# Binding the mitochondrial import protein TIM50

The target was mitochondrial import inner membrane translocase subunit TIM50, from Bdelloidea.

Target sequence: MSQLKRLIILDLNGLLVQRLYKDEYVKCKRLLTEQYDSNYLTRPERIGNFAVWFRPNVKEFLDWLMEHFHVAIWSSVLKFNIDPIVKYILPDEHERDRLLFWWDQQNCHVEDDPTATDPKKARSFYKRLSSVWETVDINERWLMNQPKNTDLRDHTLLIDDNKLKVRDNPQYTAIHPRSWKLFELYDDNHNLKVYEDNVLNTDGELKTWLEGLLKWNGTVAEYVEQHPYNDPPLKEMEKKTDDSWGSGW

Starting minibinder: MDIIREILASLDSDYKEQFFDLLSALEEAKKKGNSELVDELLEEFKKRFAGNPSVGKIVDYFRR

All structures and binding effects described here came from computation rather than measurement.

## Step 1: E17→Q, Q18→L, F20→H and K47→R

These four swaps were examined together on the template, the best design so far and at this point the starting binder. Predicted binding was diminished.

Binder Q17 traded a salt bridge with target R19 for a hydrogen bond to target N13. Binder L18 lay against target L78 and F125 but could not replace the glutamine's hydrogen bond to the backbone of target R123. Binder H20 added contact with target F50, while binder R47 lost touch with the target and binder D12 let go of target K120. The lost polar bonds may have outweighed the new contacts, though no single swap could be blamed.

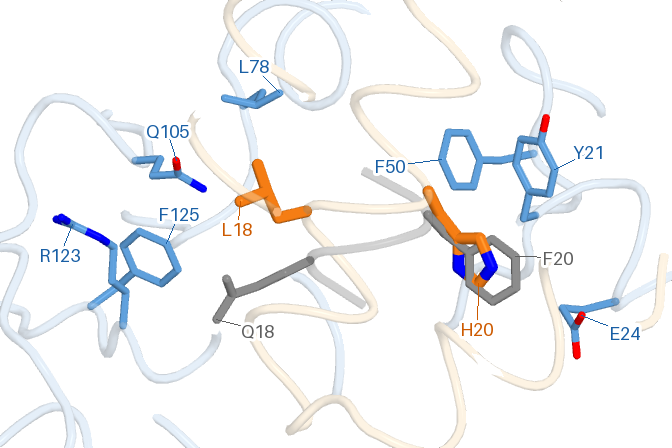
F20→H and Q18→L near target Y21, E24, F50, L78, R123 and F125, with old side chains gray, new ones orange and target residues blue. Only one of the repeated predictions is pictured each time, with dashes for its possible hydrogen bonds; the text goes by what most predictions agree on, which may be fewer bonds.

## Step 2: D12→Q

D12→Q appeared inconsequential for predicted binding. Binder D12, in the loop after the first helix, rested against target K120 and shared a backbone-to-backbone hydrogen bond with it. Glutamine kept both and also reached target K121. The negative charge seemed dispensable despite the neighboring lysines, and the template was retained.

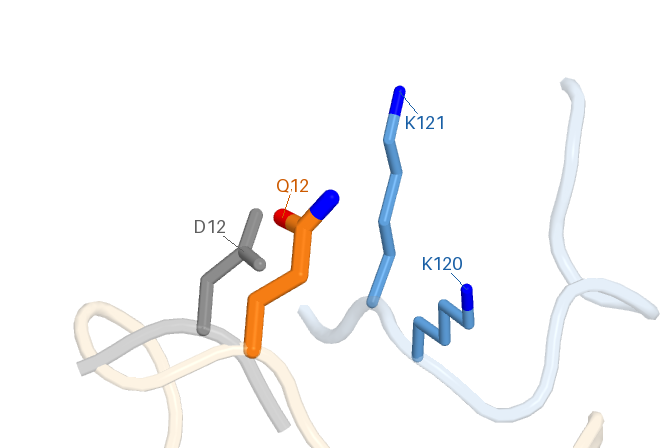
D12→Q beside target K120 and K121.

## Step 3: F20→Y

The F20→Y variant was expected to bind just as tightly as the template. In the binder's second helix, either ring lay against target Y21 and E24, and the tyrosine hydroxyl added a hydrogen bond to the latter. That bond may merely have replaced bonds to water. The swap was not kept.

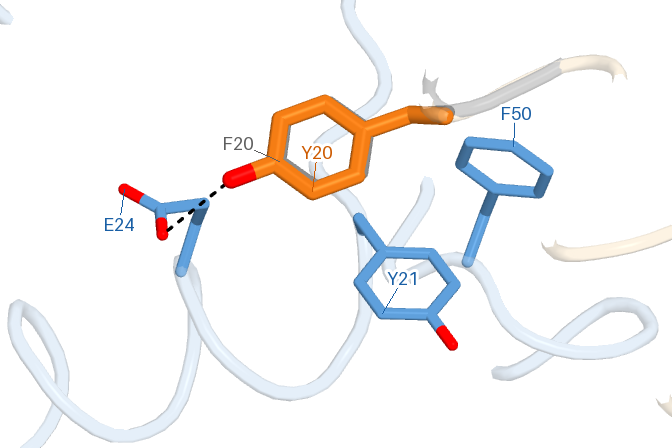
F20→Y with target Y21, E24 and F50.

## Step 4: L8→N, D21→W, E27→Y and G51→Y

Set against the template, this variant was a far weaker predicted binder, and no reliable complex emerged. Binder D21 had formed a salt bridge with target R19 and hydrogen bonds with target N81 and the backbone of target L78. Bulky, uncharged tryptophan was an unlikely substitute in that network. However, binder E27 had also engaged target Y21 and K22, and binder G51 the backbone of target A116, so the cause stayed open. Binder L8 had made no lasting contact.

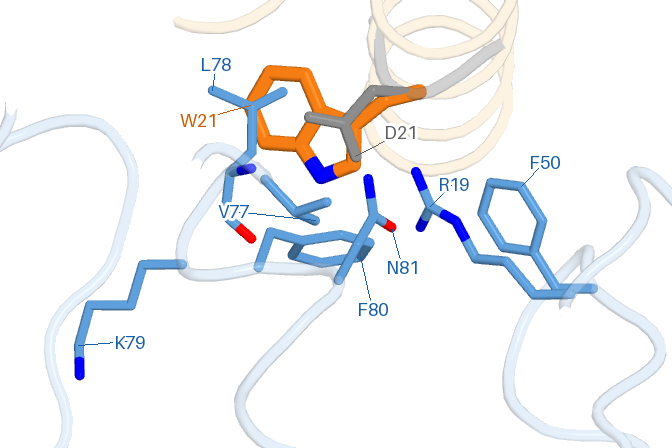
D21→W, laid onto the template's pose, among target R19, V77, L78 and N81.

## Step 5: L11→I, E17→D, L23→K and S24→L

With these swaps applied, predicted binding fell sharply and the binder's position became uncertain. Binder S24 had hydrogen-bonded to target N49 and N81 while nestling against target F50, and leucine brought bulk there without a hydroxyl. Binder L23, which had touched target Y21, acquired a charge. The other swaps, at binder L11 beside target K120 and binder E17 opposite target R19, were chemically milder, but the effects could not be separated.

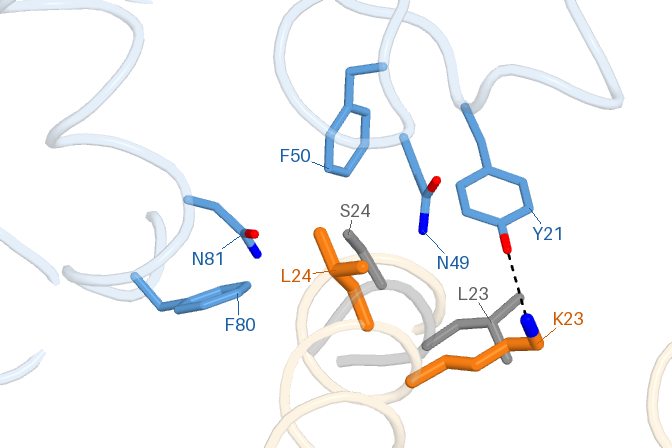
S24→L and L23→K near target Y21, N49, F50 and N81.

## Step 6: L22→M

Carrying L22→M, the binder was probably no different from the template in predicted affinity. Leucine and methionine in the second helix both leaned on target L78, suggesting that this hydrophobic contact accepted either a branched or a flexible chain of similar size. Leucine stayed.

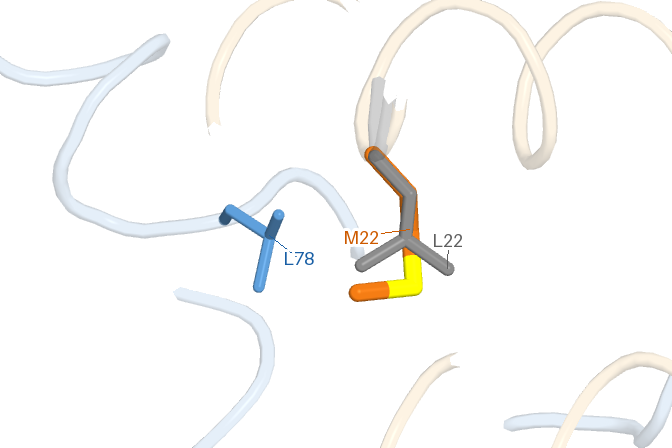
L22→M against target L78.

## Step 7: E27→K

The charge reversal E27→K was examined next, and predicted binding was essentially unaffected. The binder's lysine preserved a hydrogen bond to target Y21, but the salt bridge with target K22 became a close approach of like charges. That ion pair evidently contributed little, perhaps because water screened it. The template was unchanged.

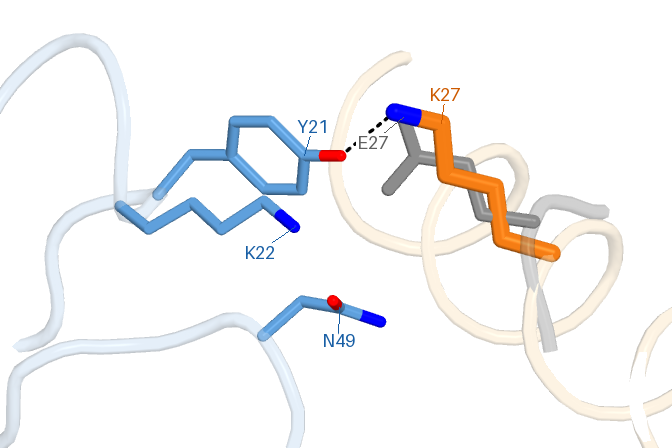
E27→K near target Y21, K22 and N49.

## Step 8: D12→A

D12→A appeared to make little difference to predicted binding. Binder A12 no longer rested against target K120, yet the hydrogen bond between their backbones survived. Together with step 2, this suggested that the main chain mattered more here than the side chain. Aspartate was retained.

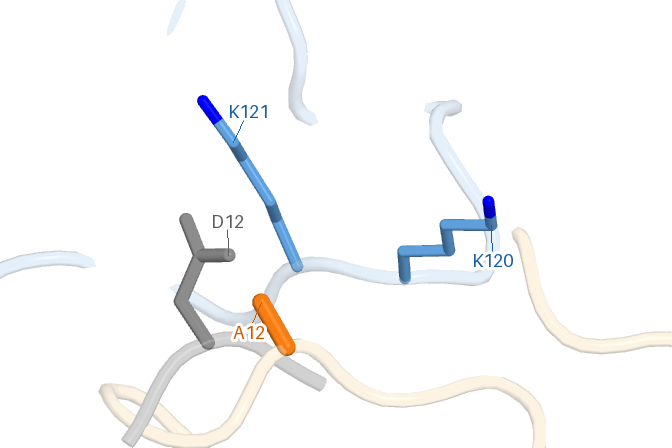
D12→A with target K120 and K121.

## Step 9: Q18→R

The Q18→R variant was expected to bind more weakly than the template. Binder R18 still hydrogen-bonded to the backbone of target R123 and touched target F125, but no longer nestled against R123. Binder D12 lost target K120 and binder F49 lost target A122, although binder E27 gained a hydrogen bond to target N49. A longer, positive side chain may have unsettled the binder's hold on this basic target loop, and the swap was dropped.

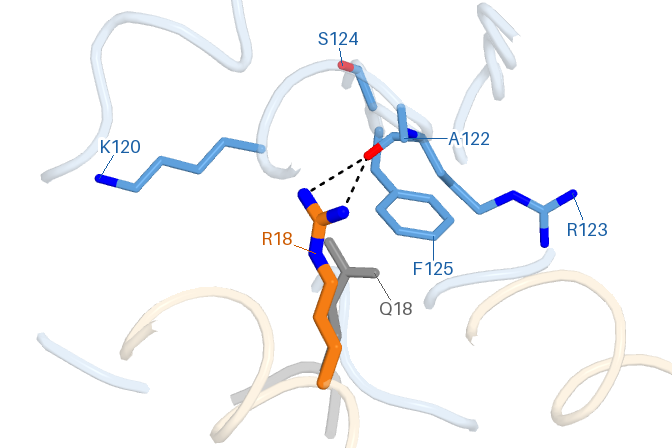
Q18→R beside target K120, A122, R123 and F125.

## Step 10: D12→Y, Y15→L, F20→L and S24→Y

This variant was a much weaker predicted binder than the template, with no dependable docking arrangement. It removed the rings of binder Y15, which had lain against target K121 and A122, and binder F20, which had met target Y21 and E24. It also put large rings at binder position 12, tolerant so far, and in place of the small S24. Crowding near target N49 and F50 was a plausible but unisolated cause.

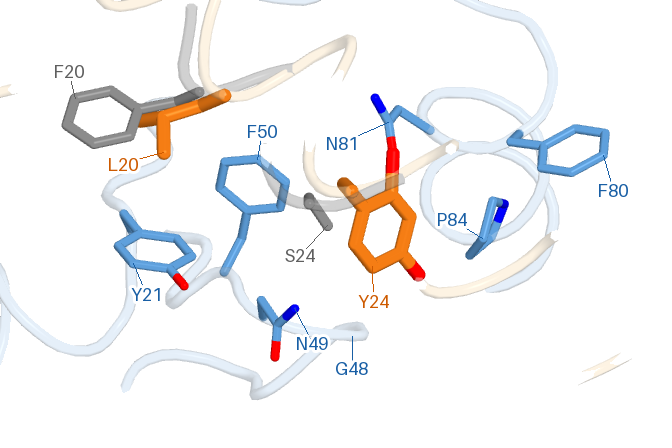
S24→Y and F20→L near target Y21, N49, F50 and N81.

## Step 11: E17→L, F20→M, R48→K and F49→Y

When these swaps were applied, predicted binding dropped steeply and the model could not place the binder with confidence. Binder L17 could not form a salt bridge with target R19, and binder M20 offered target Y21 no ring. In the third helix, binder R48 had hydrogen-bonded to target Q105 while sitting close to the like charge of target R123; lysine kept that charge with fewer bonding options. Binder F49, next to target A122, gained a hydroxyl. Any of these might have contributed.

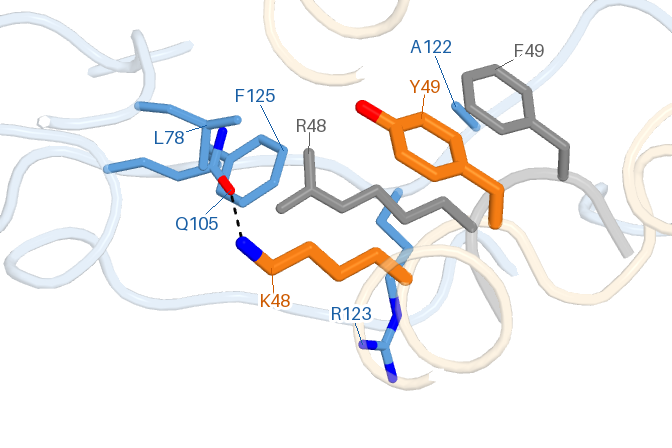
R48→K and F49→Y near target Q105, A122, R123 and F125.

## Step 12: R5→Y

Carrying R5→Y, the binder was predicted to perform about as well as the template. Neither side chain at this position in the first helix made lasting contact with the target, which probably explained the indifference. The swap was not adopted.

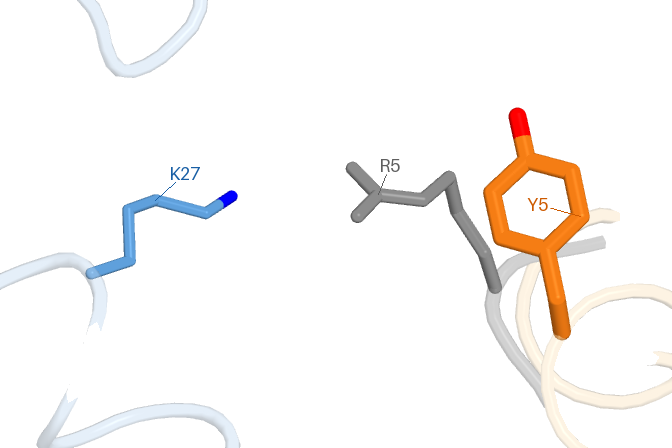
R5→Y shown with target K27.

## Step 13: L8→M, D21→H, E44→T and N52→E

These swaps were examined as a set, and predicted binding was greatly diminished, leaving no trustworthy pose. The binder lost the carboxylates of D21 and E44, which had paired with target R19 and R123 respectively. Binder N52, which had hydrogen-bonded to the backbone of target P119, became a side chain unable to donate such a bond. Binder L8 had lain outside the interface. As in step 4, suspicion fell on the loss of D21 without proof.

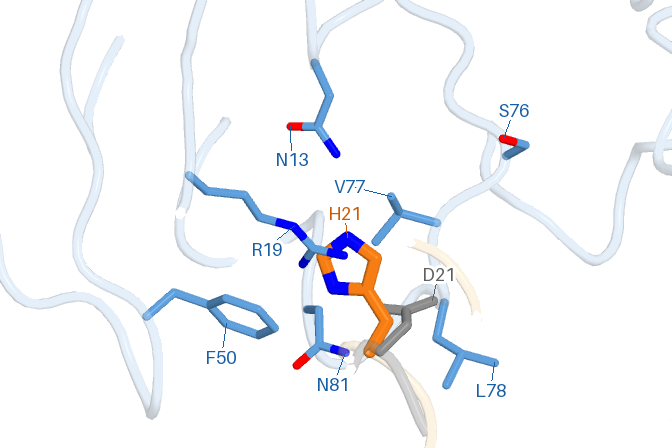
D21→H, laid onto the template's pose, among target R19, V77, L78 and N81.

## Step 14: S24→L

S24→L alone appeared severely detrimental to predicted binding, and no convincing complex formed. The binder's serine had fitted against target N49 and F50 and hydrogen-bonded to target N49 and N81. Leucine was probably too large, and perhaps too nonpolar, for that niche. This swap would have sufficed to explain step 5, and it strengthened the case against tyrosine in step 10.

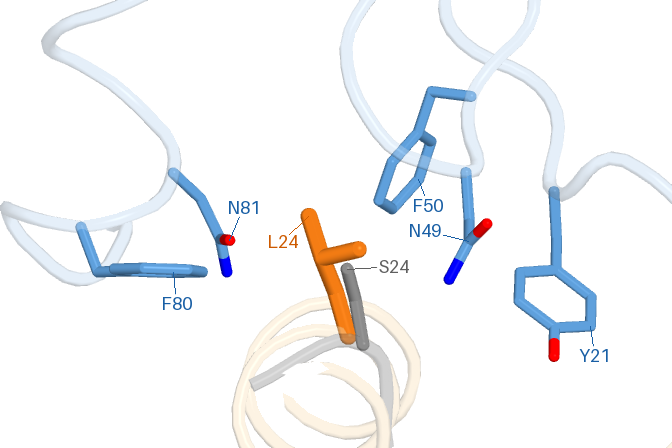
S24→L among target N49, F50, F80 and N81.

## Step 15: R48→Q

The R48→Q variant was expected to bind far more tightly than the template. Binder Q48 kept the hydrogen bond to target Q105 and the contacts with target R123 and F125. The positive charge beside R123 was gone, and a backbone-to-backbone hydrogen bond to that residue appeared. Relief of repulsion plausibly let the chains settle together, something the lysine of step 11 could not have offered.

Elsewhere, binder D21 gained packing against target N81, while binder S24 lost its hydrogen bond to that residue and binder L11 left target K120. This variant became the template.

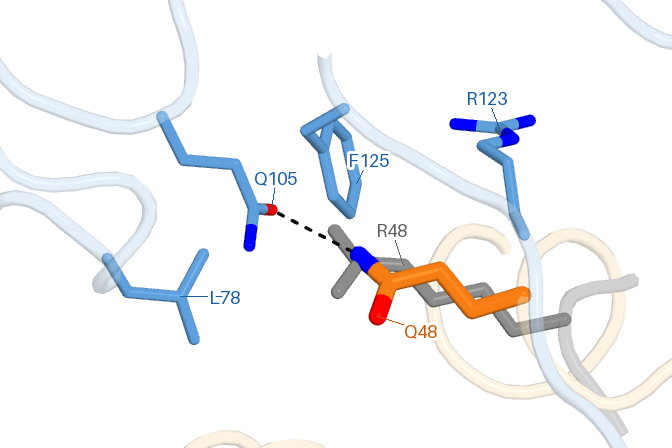
R48→Q with target L78, Q105, R123 and F125.

## Step 16: F20→D, L23→F, E44→D and F49→L

Set against the new template, this variant was a weaker predicted binder. Binder D20 still touched target F50 but gave up the ring's packing on target Y21 and E24, and put a negative charge near the latter. Binder F23 and L49 maintained contact with target Y21 and A122 respectively, and binder position 44 only grazed the target before and after. New contacts, including a salt bridge from binder K16 to target E24, did not compensate. F20→D seemed the likeliest cause, though it was not tested alone.

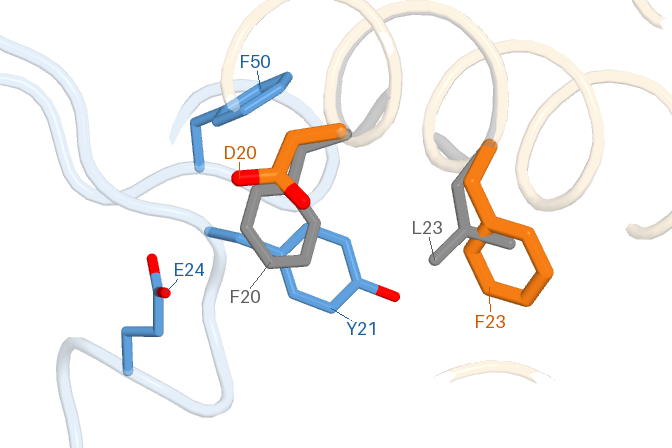
F20→D and L23→F near target Y21, E24 and F50.

## Step 17: D12→G, L22→A, S24→R and Q48→N

With these swaps, predicted binding went down drastically and no well-defined complex remained. Arginine at binder position 24 again put bulk beside target N49 and F50, consistent with the earlier replacements there. In addition, binder A22 offered less surface to target L78, binder N48 had less reach toward target Q105, and binder G12 may have loosened the loop facing target K120. Their individual costs were unknown.

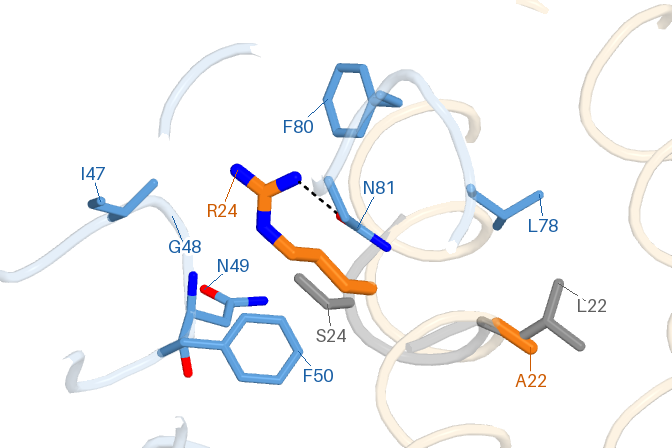
S24→R and L22→A near target N49, F50, L78 and N81.

## Step 18: I3→V, E17→D, L23→F and E28→D

Carrying these swaps, the binder was predicted to be stronger than the template, and all four were kept. Binder D17 preserved the salt bridge with target R19, binder F23 still lay against target Y21, and binder V3 stayed clear of the interface. Binder D28 kept contact with target F80 but lost the glutamate's hydrogen bond to target N49.

Binder L11 regained target K120 and binder S24 reached target Y21, while a few contacts lapsed, including the salt bridge from binder E27 to target K22. These shifts did not clearly explain the gain, which could be credited only to the set.

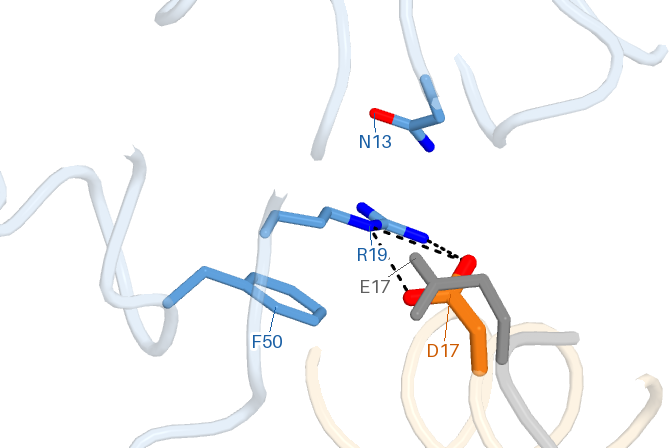
E17→D with target N13, R19 and F50.

## What the target wants from a binder

The best design combined R48→Q with I3→V, E17→D, L23→F and E28→D. It was predicted to bind far better than the starting binder, through a confidently modelled interface.

Final sequence: MDVIREILASLDSDYKDQFFDLFSALEDAKKKGNSELVDELLEEFKKQFAGNPSVGKIVDYFRR

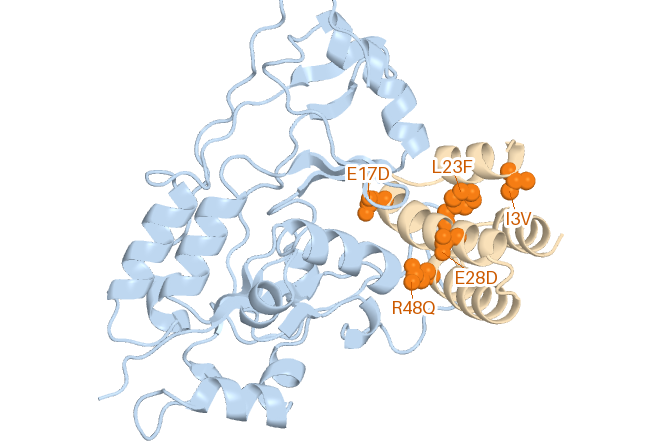
The final complex, with the target pale blue, the binder pale orange and the side chains that differ from the start as orange spheres.

The binder's second helix carried most of the interface, helped by the third helix and the loops. The clearest lessons came from single swaps. The predictions favored neutral, hydrogen-bonding glutamine over arginine at binder positions 48 and 18, both beside target R123. They also favored a small serine at binder position 24, against target N49 and F50. Its hydrogen bonds were absent from the final model, so size may have mattered more than polarity.

On less direct evidence, the predictions favored acidic side chains at binder positions 17 and 21, facing target R19, with D21 also bonding to target L78 and N81. They favored an aromatic ring at binder position 20 and hydrophobic side chains at 22 and 23, against target L78 and Y21. Binder positions 5, 12 and 27 tolerated the single swaps tried. The features to avoid were bulk at binder position 24, positive charge at 18 or 48 and, more tentatively, negative charge at 20 or the loss of D21.